# Fitting a minibinder to the Brr2 helicase

An exposed strand edge offers backbone hydrogen bonds, but beside it may lie greasy and charged side chains that need partners of their own. How can one small protein satisfy them all? That is the problem at this site on the C-terminal helicase domain of the pre-mRNA-splicing factor Brr2 from Schizosaccharomyces pombe.

Target sequence: SLKNFISQRKSTIVFTPDRKVAKQLAFDLVTFSMADEDEYLFSLMENEAFNKVEDAALQQSLKHGIAYISEITSSNDQNIVQYLYRHGLIKVLIASRDVIYSLKAKSNAVIVMGTQYYDGKEHRYIDYPISELLQMLGFTASIGSSELSQVILMTVTTKKEYYKKFLNEPLPMESHLQVWLHDAF

Starting 67-residue binder: MRKIIIVSSDSYEIVLGYVKAIIYGSSSDEEAFEKLLEEIIEILEKGDPDVLEKLEELFEKFIESSQ

Nothing here is measured in a lab: structures and outcomes alike are computed.

The binder's first strand pairs with the target's strand from Ser149 to Thr155, while its first helix covers target residues including Leu25, Leu29, Ile111 and Met154. Each variant is compared with the baseline, the best design up to that point.

## 1. What does D10E do in the loop after the strand?

Predicted binding is about the same, so the baseline stays. The binder's Asp10 rests against target Thr155, whereas glutamate, one carbon longer with the same charge, only grazes target Val156. The lost contact seems to matter little.

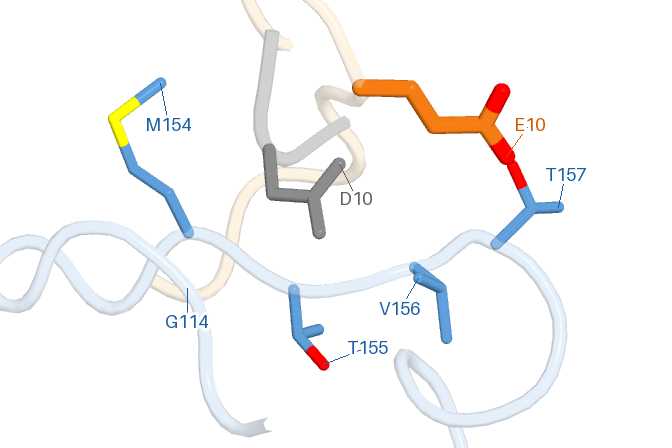
D10E near target Thr155, Val156 and Thr157, with the old side chain gray, the new one orange and target residues blue. Throughout, dashed lines are the polar contacts of just the one model drawn; the text follows the consensus of the predictions, so the two can differ.

## 2. How does K3S affect the paired strand?

It leaves predicted binding essentially unchanged and is not kept. Serine retains lysine's backbone hydrogen bonds to target Ser149 and Val151 and adds contact with target Trp180. Backbone pairing needs no long, charged side chain, which may explain the tolerance.

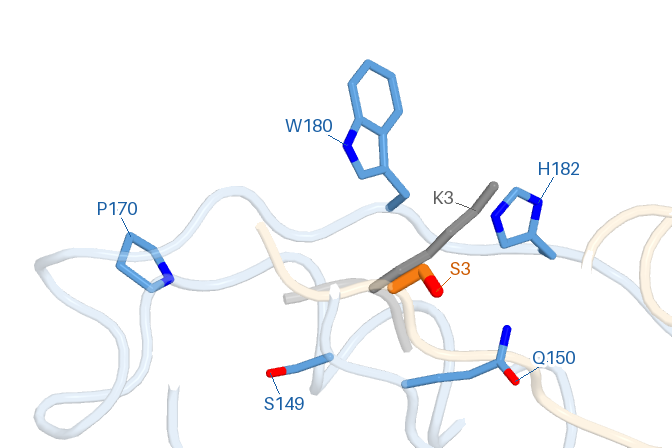
K3S with target Ser149, Gln150 and Trp180.

## 3. What happens with V7I/S8G/G25V?

Predicted binding is much weaker, and the binder cannot be placed reliably. In the baseline, binder Val7 pairs with target Leu153 and Thr155, Ser8 contacts target Thr157 and Lys160, and Gly25 has no steady partner. A flexible glycine could loosen the strand, or added bulk could crowd the fold, but these edits cannot be separated.

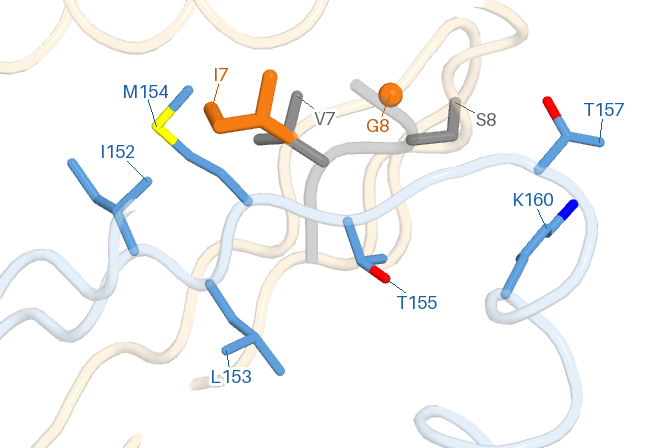
V7I and S8G with target Leu153, Met154, Thr155, Thr157 and Lys160.

## 4. What comes of V15A in the first helix?

Predicted binding is stronger, and V15A enters the baseline. The binder's valine touches target Met113 and Met154, while alanine touches only Met113. The binder shifts, and its Asp10 now hydrogen-bonds to the side chain and backbone of target Thr157. A smaller residue that also suits helices may let the binder settle more comfortably.

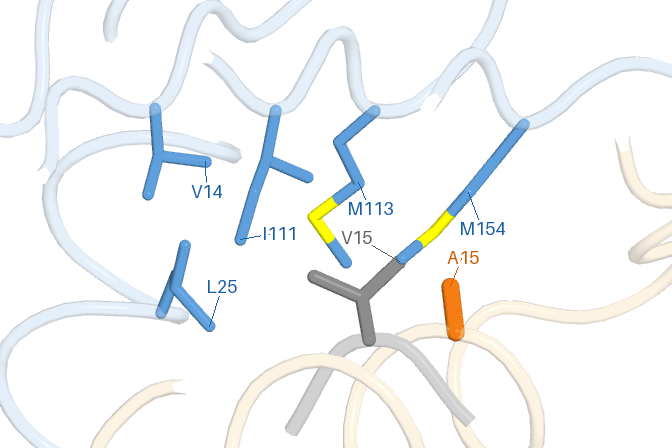
V15A with target Leu25, Ile111, Met113 and Met154.

## 5. And Y18V, one turn along?

This edit makes predicted binding much stronger and is carried forward. Tyrosine and valine both touch target Met154, but new contacts appear elsewhere: binder Val19 meets target Ile111, and binder Phe33 and Leu37 reach target Lys10 and Gln150. The aromatic ring may have been obstructing a snug fit.

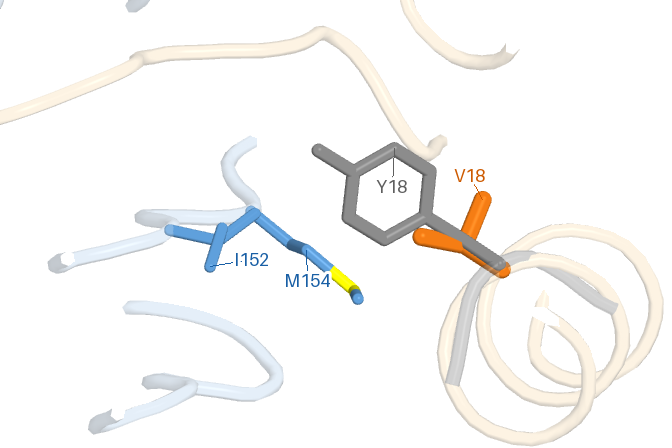
Y18V with target Ile152 and Met154.

## 6. What does V19T change?

Predicted binding is weaker, so valine stays. Binder Val19 nestles among target Leu25, Leu29, Ile111 and Met154. Threonine keeps only Leu29 of these and picks up target Val92, while binder Asp10 loses its bonds to target Thr157. The two side chains are similar in shape, so the likely cost is putting a hydroxyl in a greasy patch.

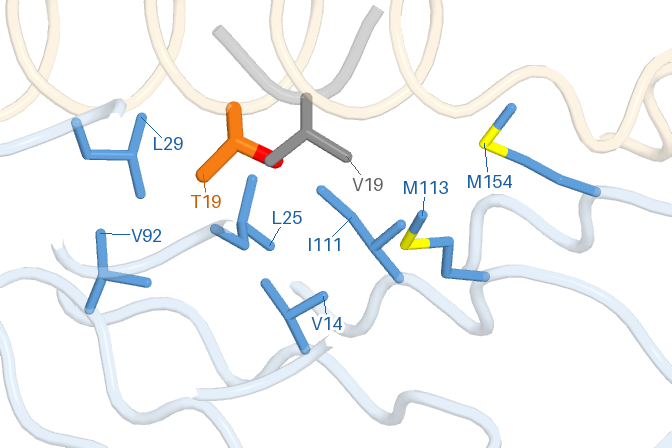
V19T with target Leu25, Leu29, Val92, Ile111 and Met154.

## 7. How does L52A in the third helix fare?

It gives weaker predicted binding and is dropped. Neither residue steadily touches the target, yet binder Asp10 lets go of target Thr157 and binder Val18 leaves target Met154. Direct contacts cannot explain this; the leucine may support the binder's own fold.

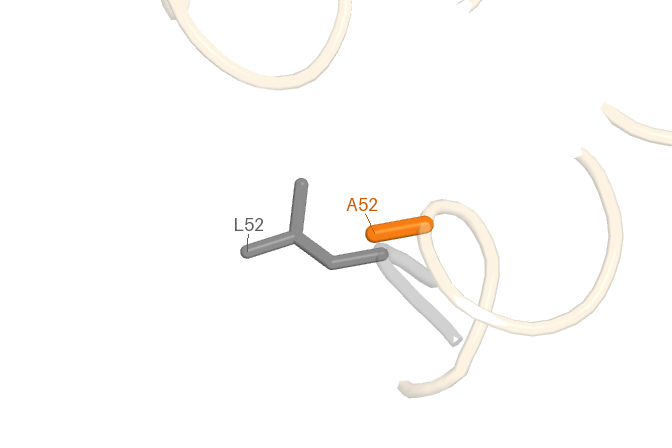
L52A, with no target residue close enough to draw.

## 8. What follows from V7H/L16V/S27N?

Predicted binding is far weaker, and the baseline holds. Binder His7 preserves the backbone pairing but loses valine's contact with target Met154. Binder Val16 gives up leucine's contact with target Asp28, and position 27 remains marginal to the interface. Poorer hydrophobic packing is plausible, though no single edit can be blamed.

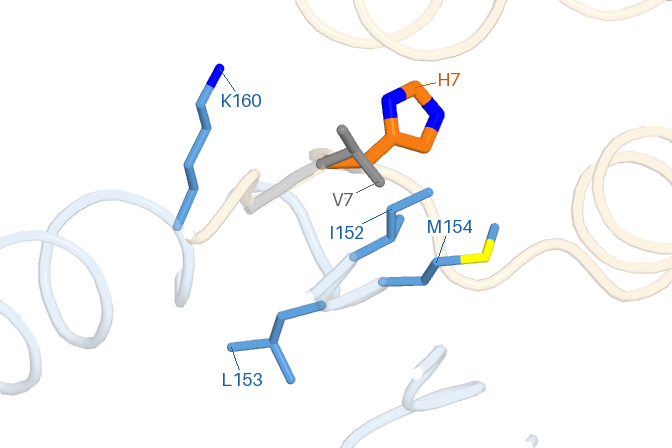
V7H with target Ile152, Leu153 and Met154.

## 9. What about M1S/K3R/E30F?

Predicted binding is comparable, and the edits are set aside. Binder Ser1 and Arg3 maintain the strand pairing. Methionine's contact with target Leu148 disappears, while binder Phe30 lies against target Glu147 and Leu148, which glutamate only brushed. One nonpolar contact may simply replace another.

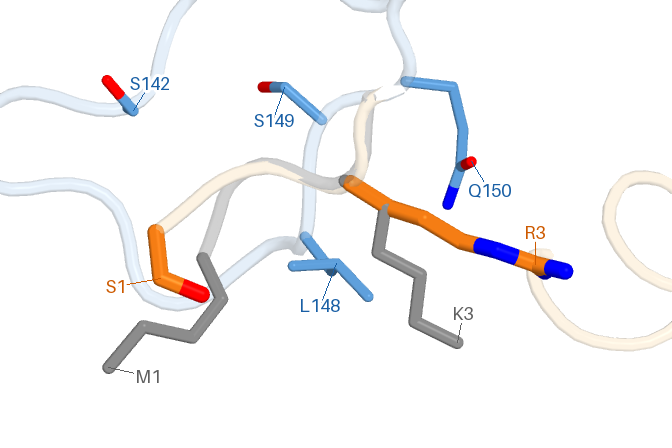
K3R and M1S with target Leu148, Ser149 and Gln150.

## 10. What does S27K do at the end of the first helix?

With this edit predicted binding is weaker, so serine remains. The binder's serine only skims target Gln8 and Lys10. Lysine forms a salt bridge with target Asp36 but also approaches the positive target Lys91, and binder Asp10 loses its bonds to target Thr157. Repulsion and those lost bonds may outweigh the new attraction.

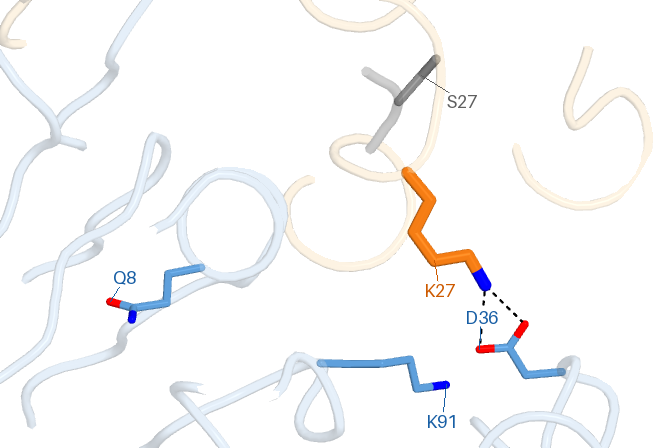
S27K with target Gln8, Asp36 and Lys91.

## 11. How does M1S/K3R/S26R compare?

Predicted binding is stronger, and all three edits join the baseline. Binder Ser26 hardly reaches the target, but arginine hydrogen-bonds to target Thr12 and the backbone of target Lys10 and Ser11, and also touches target Ala109. Its long reach and multiple donors suit such a site.

Binder Ser1 and Arg3 keep the strand paired, with Arg3 now contacting target Leu148. Since M1S/K3R with E30F makes little difference, Arg26 is the likeliest contributor, although it is never tested alone.

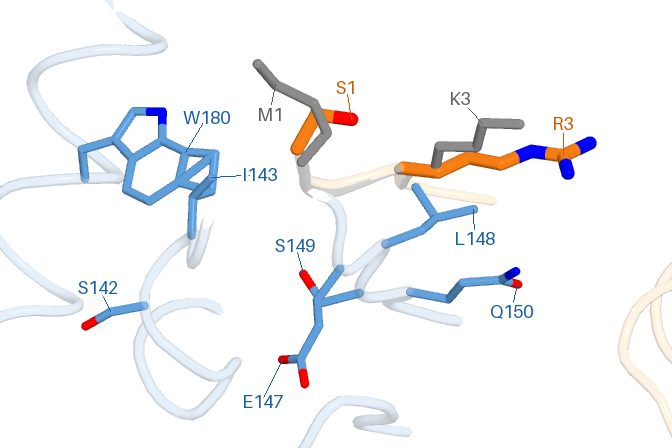
K3R and M1S with target Glu147, Leu148, Ser149 and Gln150.

## 12. What does V18Y do in this setting?

Restoring tyrosine makes predicted binding much weaker, so valine is retained. Both binder residues touch target Met154, and the contacts alone do not explain the gap. Together with variant 5, this suggests that the space suits a compact side chain.

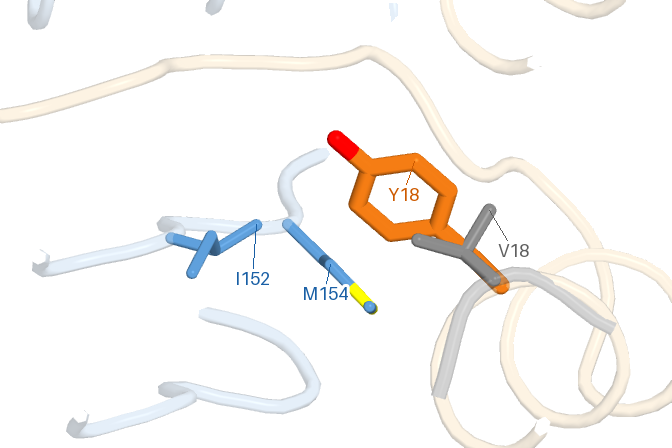
V18Y with target Ile152 and Met154.

## 13. And V7I/V18Y/S27K together?

Predicted binding is again far weaker, leaving the baseline in place. Binder Ile7 stays paired but contacts target Ile152 instead of Met154. Binder Tyr18 still meets Met154, and Lys27 only brushes target Asp36. V18Y and S27K are each unfavorable alone, so this says little about isoleucine.

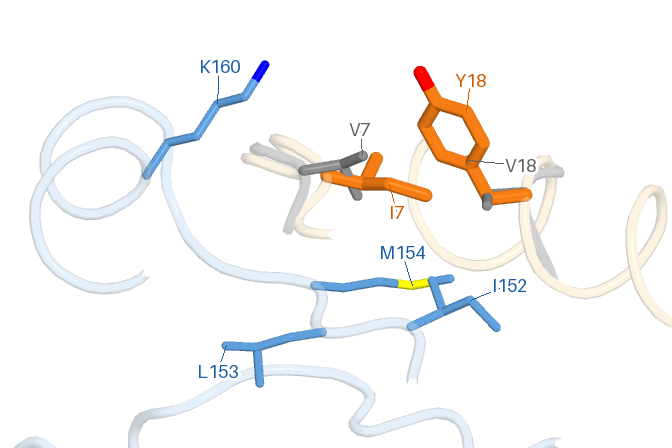
V7I and V18Y with target Ile152, Leu153 and Met154.

## 14. What results from L16M/E34D/E45Y?

Much weaker predicted binding rules this set out. Binder Met16 keeps contact with target Asp28 and adds target Leu25. In the second helix, however, the shorter Asp34 loses glutamate's hydrogen bond to target Gln150, and the uncharged Tyr45 forfeits the salt bridge to target Lys160. These polar losses may contribute, but neither is isolated.

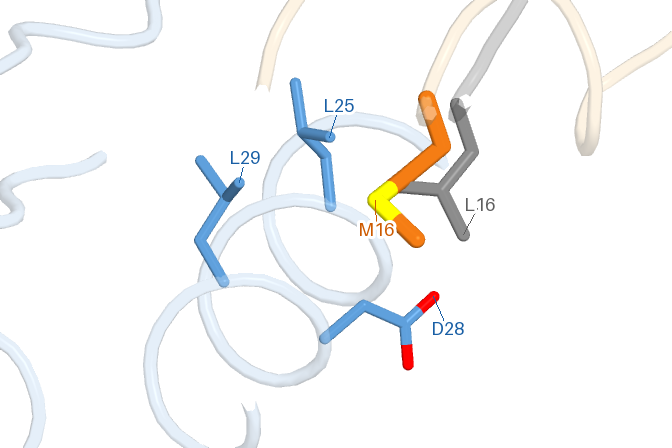
L16M with target Leu25, Asp28 and Leu29.

## 15. What is the effect of V7N/R26Q/E45D?

Predicted binding is far weaker, and none of the edits is kept. Binder Asn7 retains valine's contacts but places a polar amide against target Met154. Binder Gln26 still bonds to target Thr12 but loses arginine's bonds to the target backbone. Binder Asp45 preserves the salt bridge with target Lys160, which points, without proof, toward the other two edits.

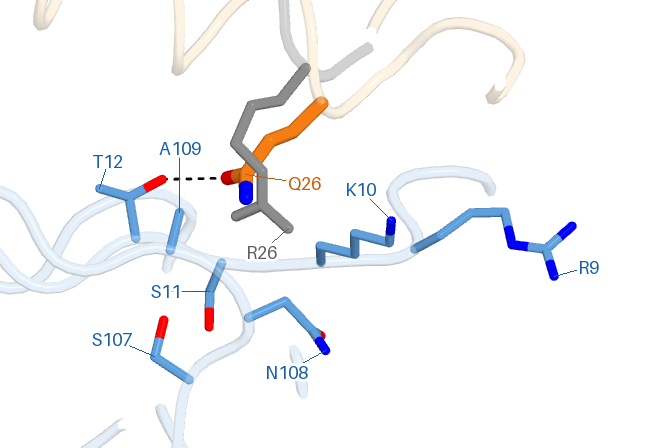
R26Q with target Lys10, Ser11, Thr12 and Ala109.

## 16. How does L16K play out?

Predicted binding holds roughly level, so leucine stays. The binder's lysine lies against target Asp28, as leucine does, and adds a salt bridge. Removing water from the two charges may cost about as much as pairing them returns.

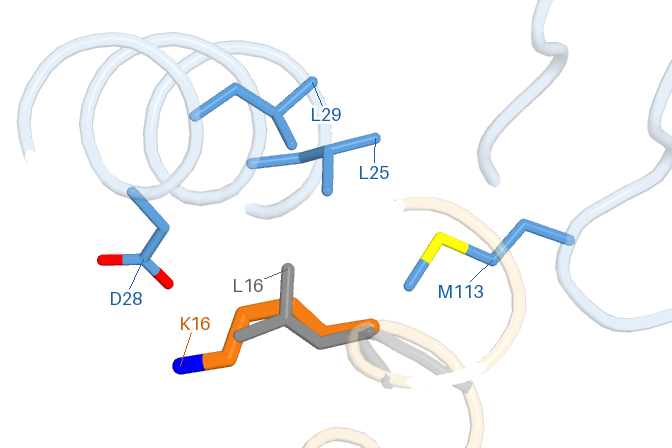
L16K with target Leu25, Asp28 and Leu29.

## What this target wants from a binder

The best design is variant 11, carrying M1S/K3R/V15A/Y18V/S26R. Its interface is modelled with confidence, and its predicted binding is much stronger than the starting design's.

Final sequence: SRRIIIVSSDSYEIALGVVKAIIYGRSSDEEAFEKLLEEIIEILEKGDPDVLEKLEELFEKFIESSQ

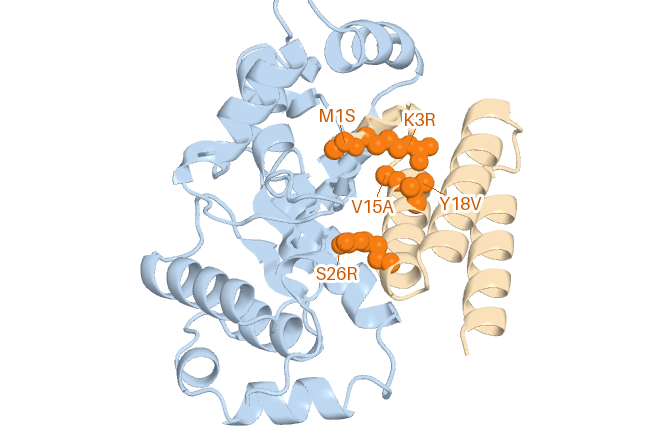
The final complex, with the target pale blue, the binder pale orange and side chains that differ from the start shown as orange spheres.

The predictions favor a binder strand paired along target Ser149 to Thr155. Binder positions 1 and 3 tolerate different side chains, while the untested Ile4 and Ile6 supply nonpolar contacts with target residues including Leu167 and Tyr163. Valine is the safest choice at binder position 7, although its replacements all come with other edits.

On the binder's first helix, the predictions favor compact, nonpolar residues facing target Ile111, Met113 and Met154: Ala15, Val18 and Val19. Position 16 accepts either leucine or lysine beside target Asp28.

Around this core, the favored design has polar partners. Binder Arg26 reaches target Lys10 to Thr12, Asp10 meets target Thr157, Glu34 meets target Gln150, and Glu45 pairs with target Lys160. Their individual worth remains uncertain.

The predictions argue against tyrosine at binder position 18, threonine at 19, lysine at 27 near target Lys91, and trimming the binder's Leu52 to alanine, even though it makes no steady contact with the target.